User: The target is RecQ-mediated genome instability protein 2: MASDSPSAGSCRVRGPSPAVRIPTAPPLKLLAEQLRRCAVGGPGAWRLAREPAGRAPLELAVVWMQGRVLEAAEKGSWARLRDPSGVFTVQGLERVPQGKPCLAPGKYVMIMGVIQTCNPEPCLQAVKMTDLSENPIHESMWELEVEDLHRNIP

The starting nanobody, numbered sequentially along its chain, is: QVQLQESGGGLVQPGGSLRLSCTASESISGLVAVGWYRQISGKERELVARIFMNGEGGDYSDSVKGRFTITRDNTKNTVYLQMNSLKRGDTAVYYCNALSIKNDRYSEIWGQGTQVTVSS

A model of the two together, with the target as the first chain:
């Protein structure tokens, strides 16, 4: 009856939740299309299926995304961004570093954001923003960076 | 380690009000978000209301908009959920949740939950 042997003291990192709910975790890189496909996951999280690859779904709460600004509210309360796969909205930019009114259509930015909704159009609450406009290589490499990351997640 | 303590749950009649409190063991002004989720019996936890510490206003589920208000008091490290016009469908265990981000890594913290029962 005793299933809790001493050898299990640190046998697993395990939390009471899926893998993405470990005590600390790096935000994953995502494309807009991937975020749009998420369904409600465990508490506080969203779930991205990986059925074509036969791999377990991912549980997501905070993500990195990049995109070109299509339009932005004058005070930076929101912006609509586009990556190679689709469009997403980011809110709360007026309160993050470099998210003040210098944000304009045509800028290319990286966002760390908390997922608010995934469909019909994904929406994030901004945590951090970085203006990547001065080096066009960021935009040209983003989709590959995301694909490479996901290929390496077991 | 941030810990969250909920209080204020109880039994109330339809149309009544309750105010939930979630007190953190550390300053909430350093957190990214604090919010309330609920678990209706037989269902998964769902977002009720959430505030972002660097934003304005609250993020509310459609089922509670206009009836619930989330607020904070940084000096007491407490987030409140004022629940008005309660309905039997609001019966659930309500959990406080906090999101912390440090060094580009995030973690979630959950309280133990407090029961709200709307019944005549």

Expert: All structures and binding changes here are computed predictions, with no measurement to confirm them.

User: How would you tag the V32L candidate: better, worse or tie?

Expert: Worse, as predicted. In CDR1, valine touches target V127, and the longer leucine also reaches V114. Despite some other gains, binder L99 loses target V62 and binder I101 loses V127, so the extra bulk may disturb CDR3. The starting nanobody remains the working design.

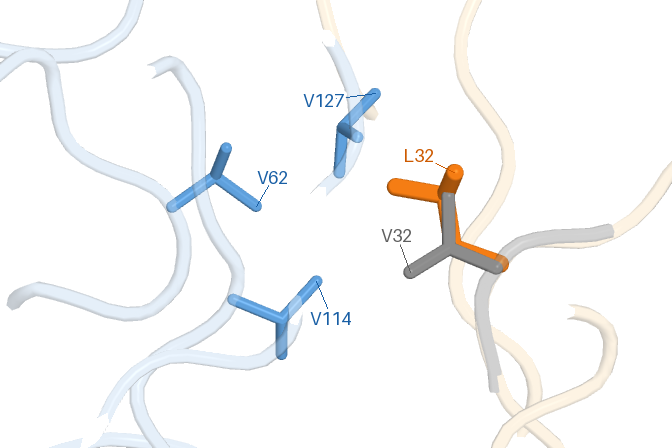
V32L near target V62, V114 and V127, with the old binder laid onto the new pose (old side chain gray, new orange, target blue). Throughout, dashed lines are the polar contacts of just the one model drawn; the text counts only contacts that most of the models share.

User: Is complex formation favoured or disfavoured by A33R?

Expert: Favoured, in the prediction. This CDR1 alanine has no steady target contact, whereas arginine hydrogen-bonds to the backbone of target G44, probably thanks to its reach and polar tip. Binder G55 also gains a backbone hydrogen bond to target R95. A33R joins the working design.

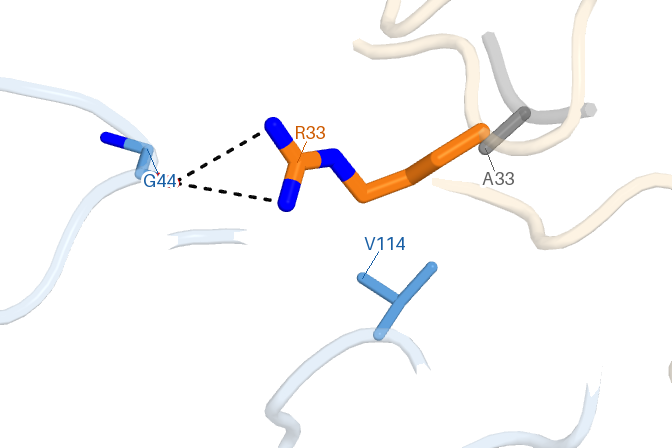
A33R with target G44 and V114.

User: Suppose someone swaps in Y106D. Is that an upgrade?

Expert: No, a large predicted downgrade. This CDR3 tyrosine lies against target A25, P26, P27, A61 and V62, and forms a backbone hydrogen bond with A25. Aspartate gives no reliable pose, plausibly because a small charged group suits that nonpolar patch poorly. Tyrosine stays.

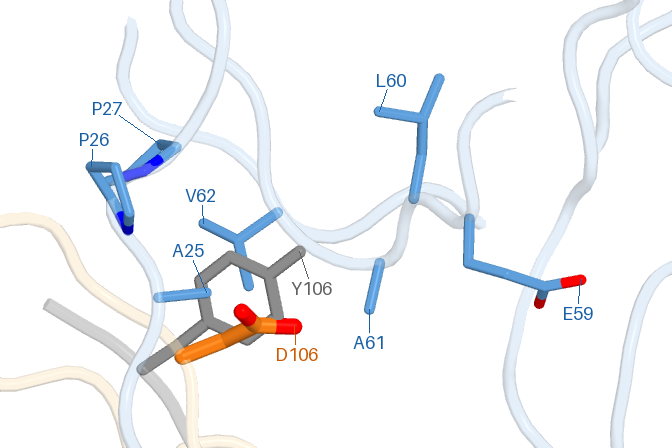
Y106D laid onto the earlier design's pose, near target A25, P26, P27, A61 and V62.

User: With D59V, is binding tightened or loosened?

Expert: Seemingly neither, going by the prediction. The CDR2 aspartate only grazes target Q116 and valine makes no lasting contact, so little appears to depend on this position. The replacement is dropped.

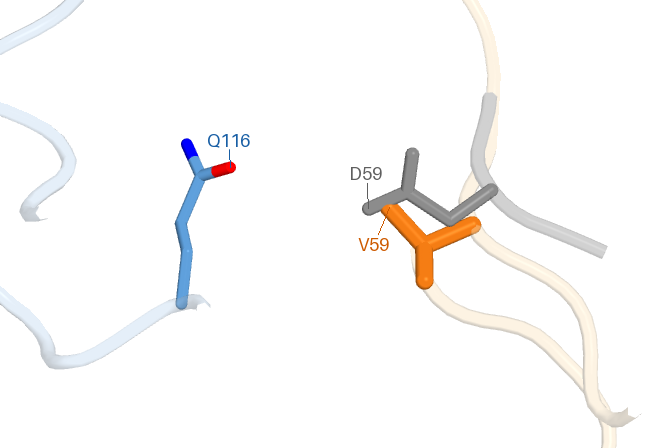
D59V with target Q116.

User: Quick question: does Y106P make the nanobody bind better?

Expert: No, it is predicted to bind worse. Proline still touches target P27 and V62, but it lacks the aromatic ring and a backbone NH, and the hydrogen bond with A25 disappears. The pose shifts, and binder R105 lets go of target T24. The working design keeps Y106.

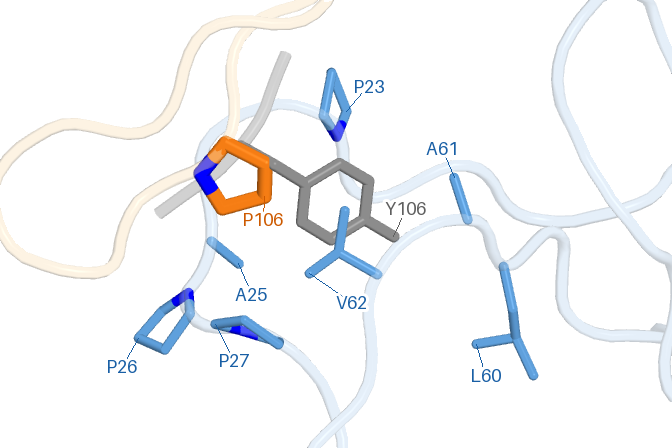
Y106P near target A25, P26, P27, A61 and V62.

User: Better, worse or tie for I109R?

Expert: A predicted tie. Both side chains at this CDR3 position rest against target I22, with arginine's aliphatic stem presumably standing in for isoleucine. I109 stays.

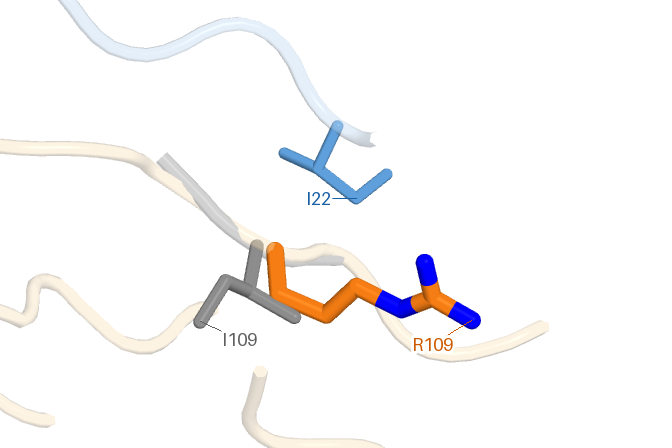
I109R with target I22.

User: Does R33M favour or disfavour the complex?

Expert: It is expected to disfavour it. Methionine is long but has no side-chain hydrogen-bond donor, and the link to target G44 vanishes. Binder G55 and E56 also lose their hold on target R95. Arginine is kept.

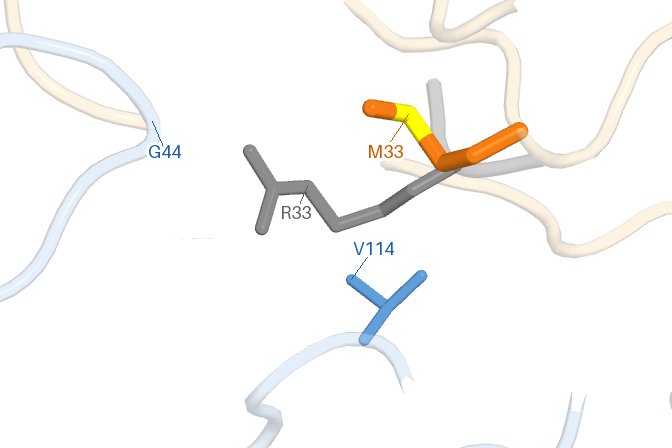
R33M with target G44 and V114.

User: Would D104H be an upgrade?

Expert: No, a major downgrade in the prediction. The CDR3 aspartate forms a salt bridge with target K128 and touches W64 and M112. Histidine keeps that packing but offers K128 only a hydrogen bond, which suggests the negative charge is what matters. D104 remains.

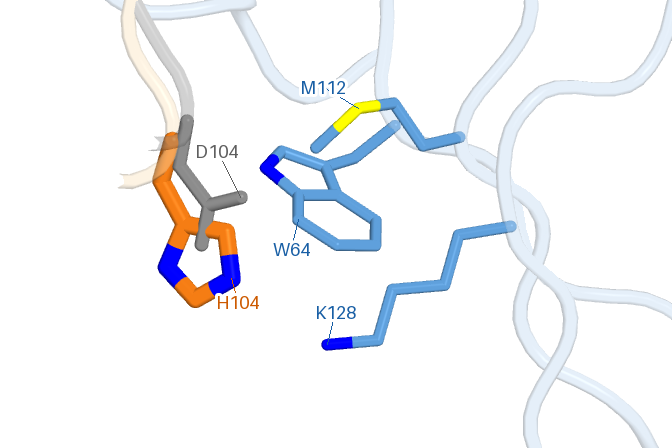
D104H with target W64, M112 and K128.

User: Does S107P tighten or loosen binding?

Expert: It loosens it greatly, by the look of the prediction. Serine sits against target T24, while the proline candidate has no dependable pose. Proline's rigid backbone may distort CDR3 right beside binder Y106. Serine stays.

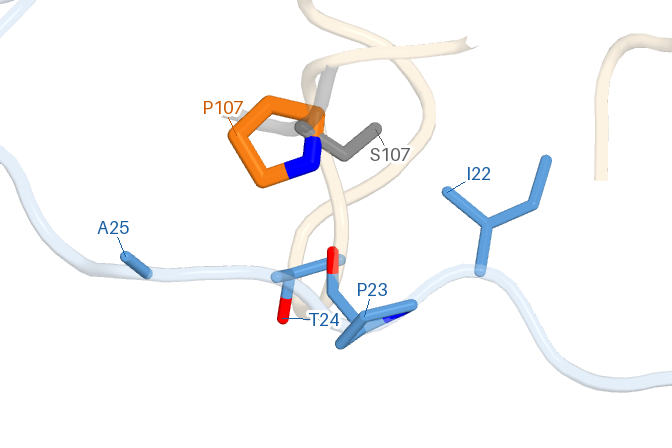
S107P laid onto the earlier design's pose, near target I22, P23, T24 and A25.

User: Does V32L improve binding on the current working design?

Expert: Yes, predicted binding goes up. Leucine again adds target V114 to valine's contact with V127. This time binder L99 keeps target V62 and gains A61, Y106 hydrogen-bonds to the A61 backbone, and R33 settles against target G44, although binder I101 and D104 lose some packing.

Only A33R separates this from the earlier attempt, so the arginine may support a pose that accommodates leucine. The working design becomes V32L+A33R.

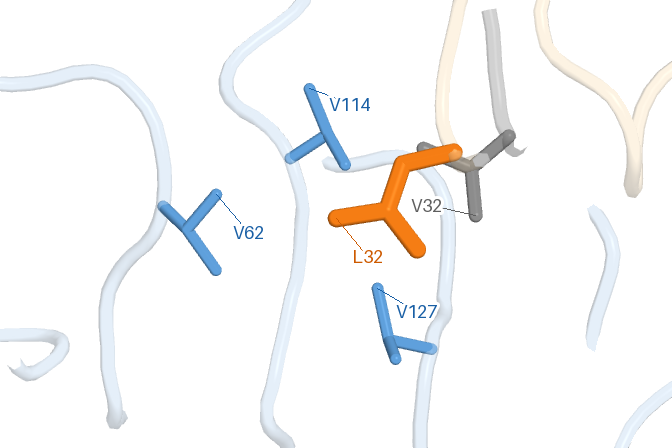
V32L with target V62, V114 and V127.

User: And R33M on that background: better, worse or tie?

Expert: Worse, as computed. Both the hydrogen bond and the packing with target G44 go, as does the bond from binder G55 to target R95. Length alone again seems insufficient, and R33 stays.

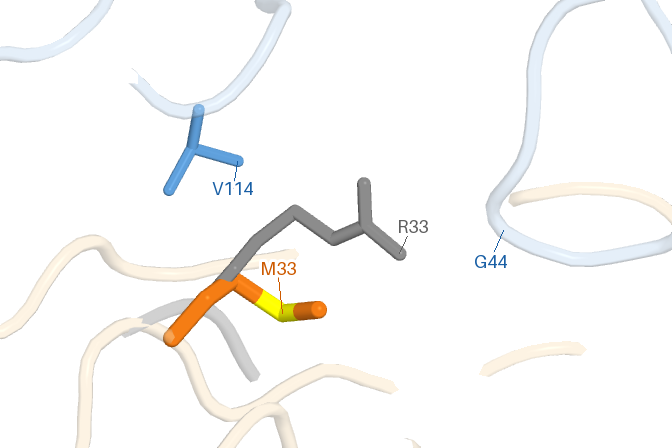
R33M with target G44 and V114.

User: Is complex formation favoured or disfavoured by E108F?

Expert: Favoured, according to the prediction. The CDR3 glutamate only brushes target P43 and G44, while phenylalanine covers G44, A45 and A61. These small nonpolar residues probably suit a hydrophobic partner better than a charged one. Elsewhere, binder E56 no longer sits close to the like charge of target E94. The working design is now V32L+A33R+E108F.

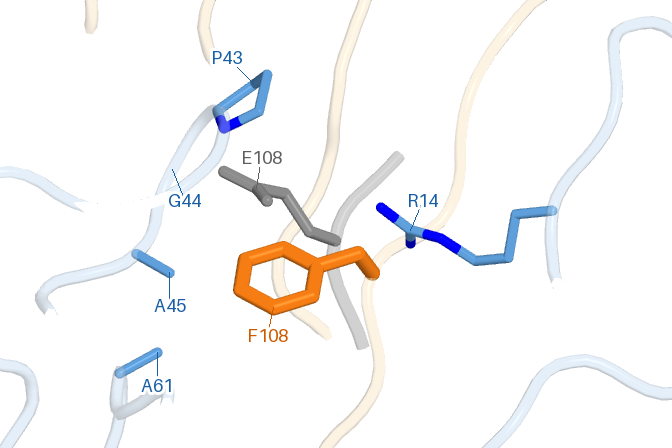
E108F near target P43, G44, A45 and A61.

User: Suppose F108L goes in. An upgrade?

Expert: No, more of a wash in the prediction. Leucine keeps target G44 but loses A45 and A61. The ring's wider coverage thus seems dispensable, and the earlier gain may owe more to trading glutamate for an uncharged side chain. F108 is retained.

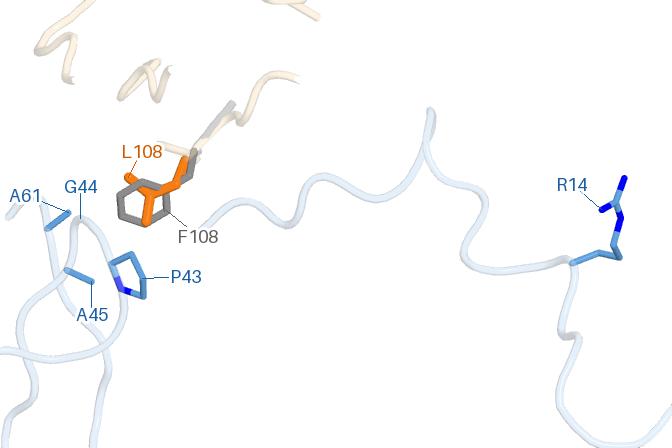
F108L near target P43, G44, A45 and A61.

User: With R33H, is binding tightened or loosened?

Expert: Loosened, as modelled. Histidine can donate hydrogen bonds but is apparently too short to reach target G44, and it merely skims V114. Binder R50 and G55 also lose their hydrogen bonds to target Q116 and R95, respectively. Arginine stays.

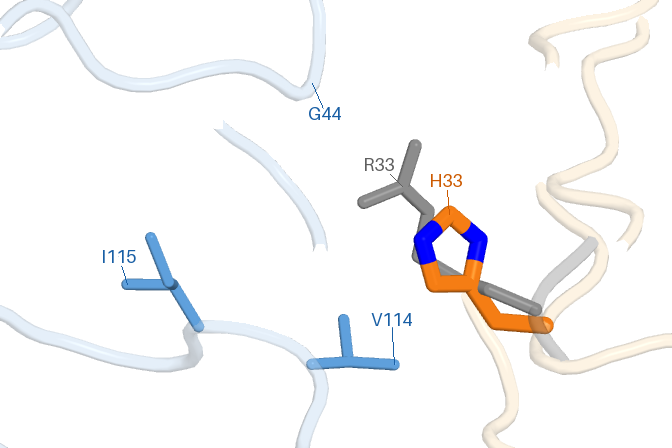
R33H with target G44, V114 and I115.

User: Does N54R make it bind better?

Expert: No, predicted binding stays about the same. At this CDR2 position, both residues touch target R95 and use their backbone to hydrogen-bond with R95 and Q125. Arginine adds a bond to the target's V127 backbone, and the contacts don't explain why that brings no gain. N54 remains.

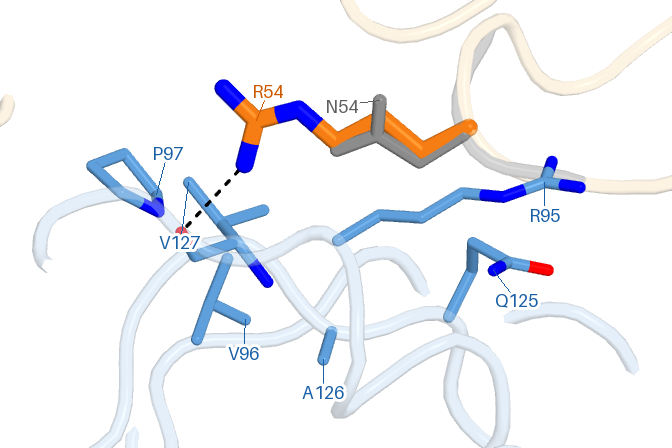
N54R near target R95, Q125, A126 and V127.

User: Which tag fits R105L: better, worse or tie?

Expert: Tie, in the prediction. This CDR3 arginine hydrogen-bonds to target T24 and lies against T24 and A25, while leucine touches P26 instead. Nonpolar packing may make up for exposed hydrogen bonds that were worth little. R105 is kept.

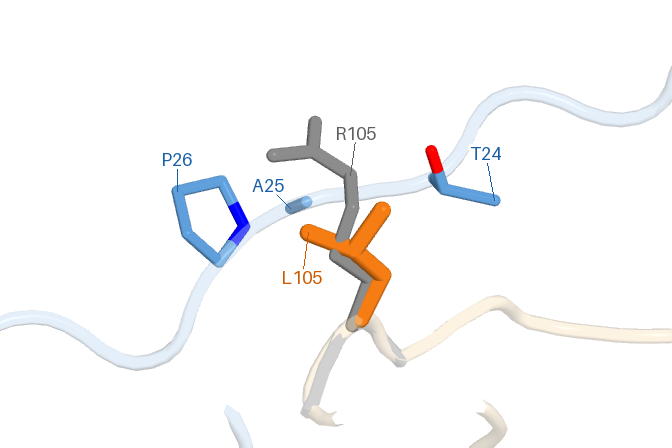
R105L with target T24, A25 and P26.

User: Does F108Y favour or disfavour the complex?

Expert: Neither; predicted formation is essentially unaffected. Tyrosine keeps target A45 and A61 but loses G44, and binder Y37 loses its hydrogen bond to the G44 backbone. The position appears tolerant of different bulky, uncharged residues. Phenylalanine stays.

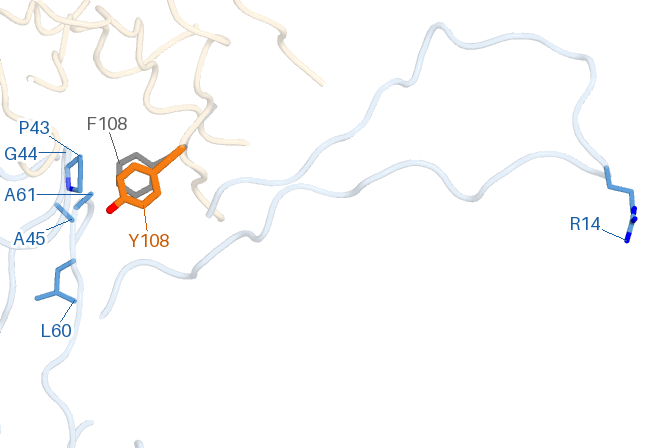
F108Y near target G44, A45 and A61.

User: Which design is best overall, and what does this target want from a binder?

Expert: V32L+A33R+E108F is best, with a confidently modelled interface and far better predicted binding than the start: QVQLQESGGGLVQPGGSLRLSCTASESISGLLRVGWYRQISGKERELVARIFMNGEGGDYSDSVKGRFTITRDNTKNTVYLQMNSLKRGDTAVYYCNALSIKNDRYSFIWGQGTQVTVSS

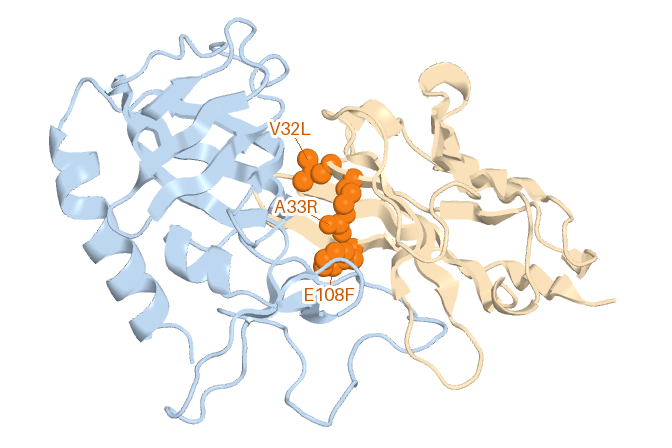
The final complex, with the target pale blue, the binder pale orange and the changed side chains as orange spheres.

The predictions favour an interface anchored by CDR3, with a negative charge at binder 104 facing target K128 and tyrosine at 106 across the patch of target A25, P26, P27, A61 and V62. At 108 they favour a bulky, uncharged side chain near target G44, A45 and A61, with phenylalanine, leucine and tyrosine faring alike.

In CDR1, they favour arginine at 33, a donor long enough to reach the target's G44 backbone. Leucine at 32, against target V114 and V127, helps only with that arginine present. Binder positions 54, 59, 105 and 109 tolerate the replacements tried, without benefit.

The predictions argue against trading D104 for histidine, putting aspartate or proline at 106, putting proline at 107, and replacing R33 with methionine or histidine.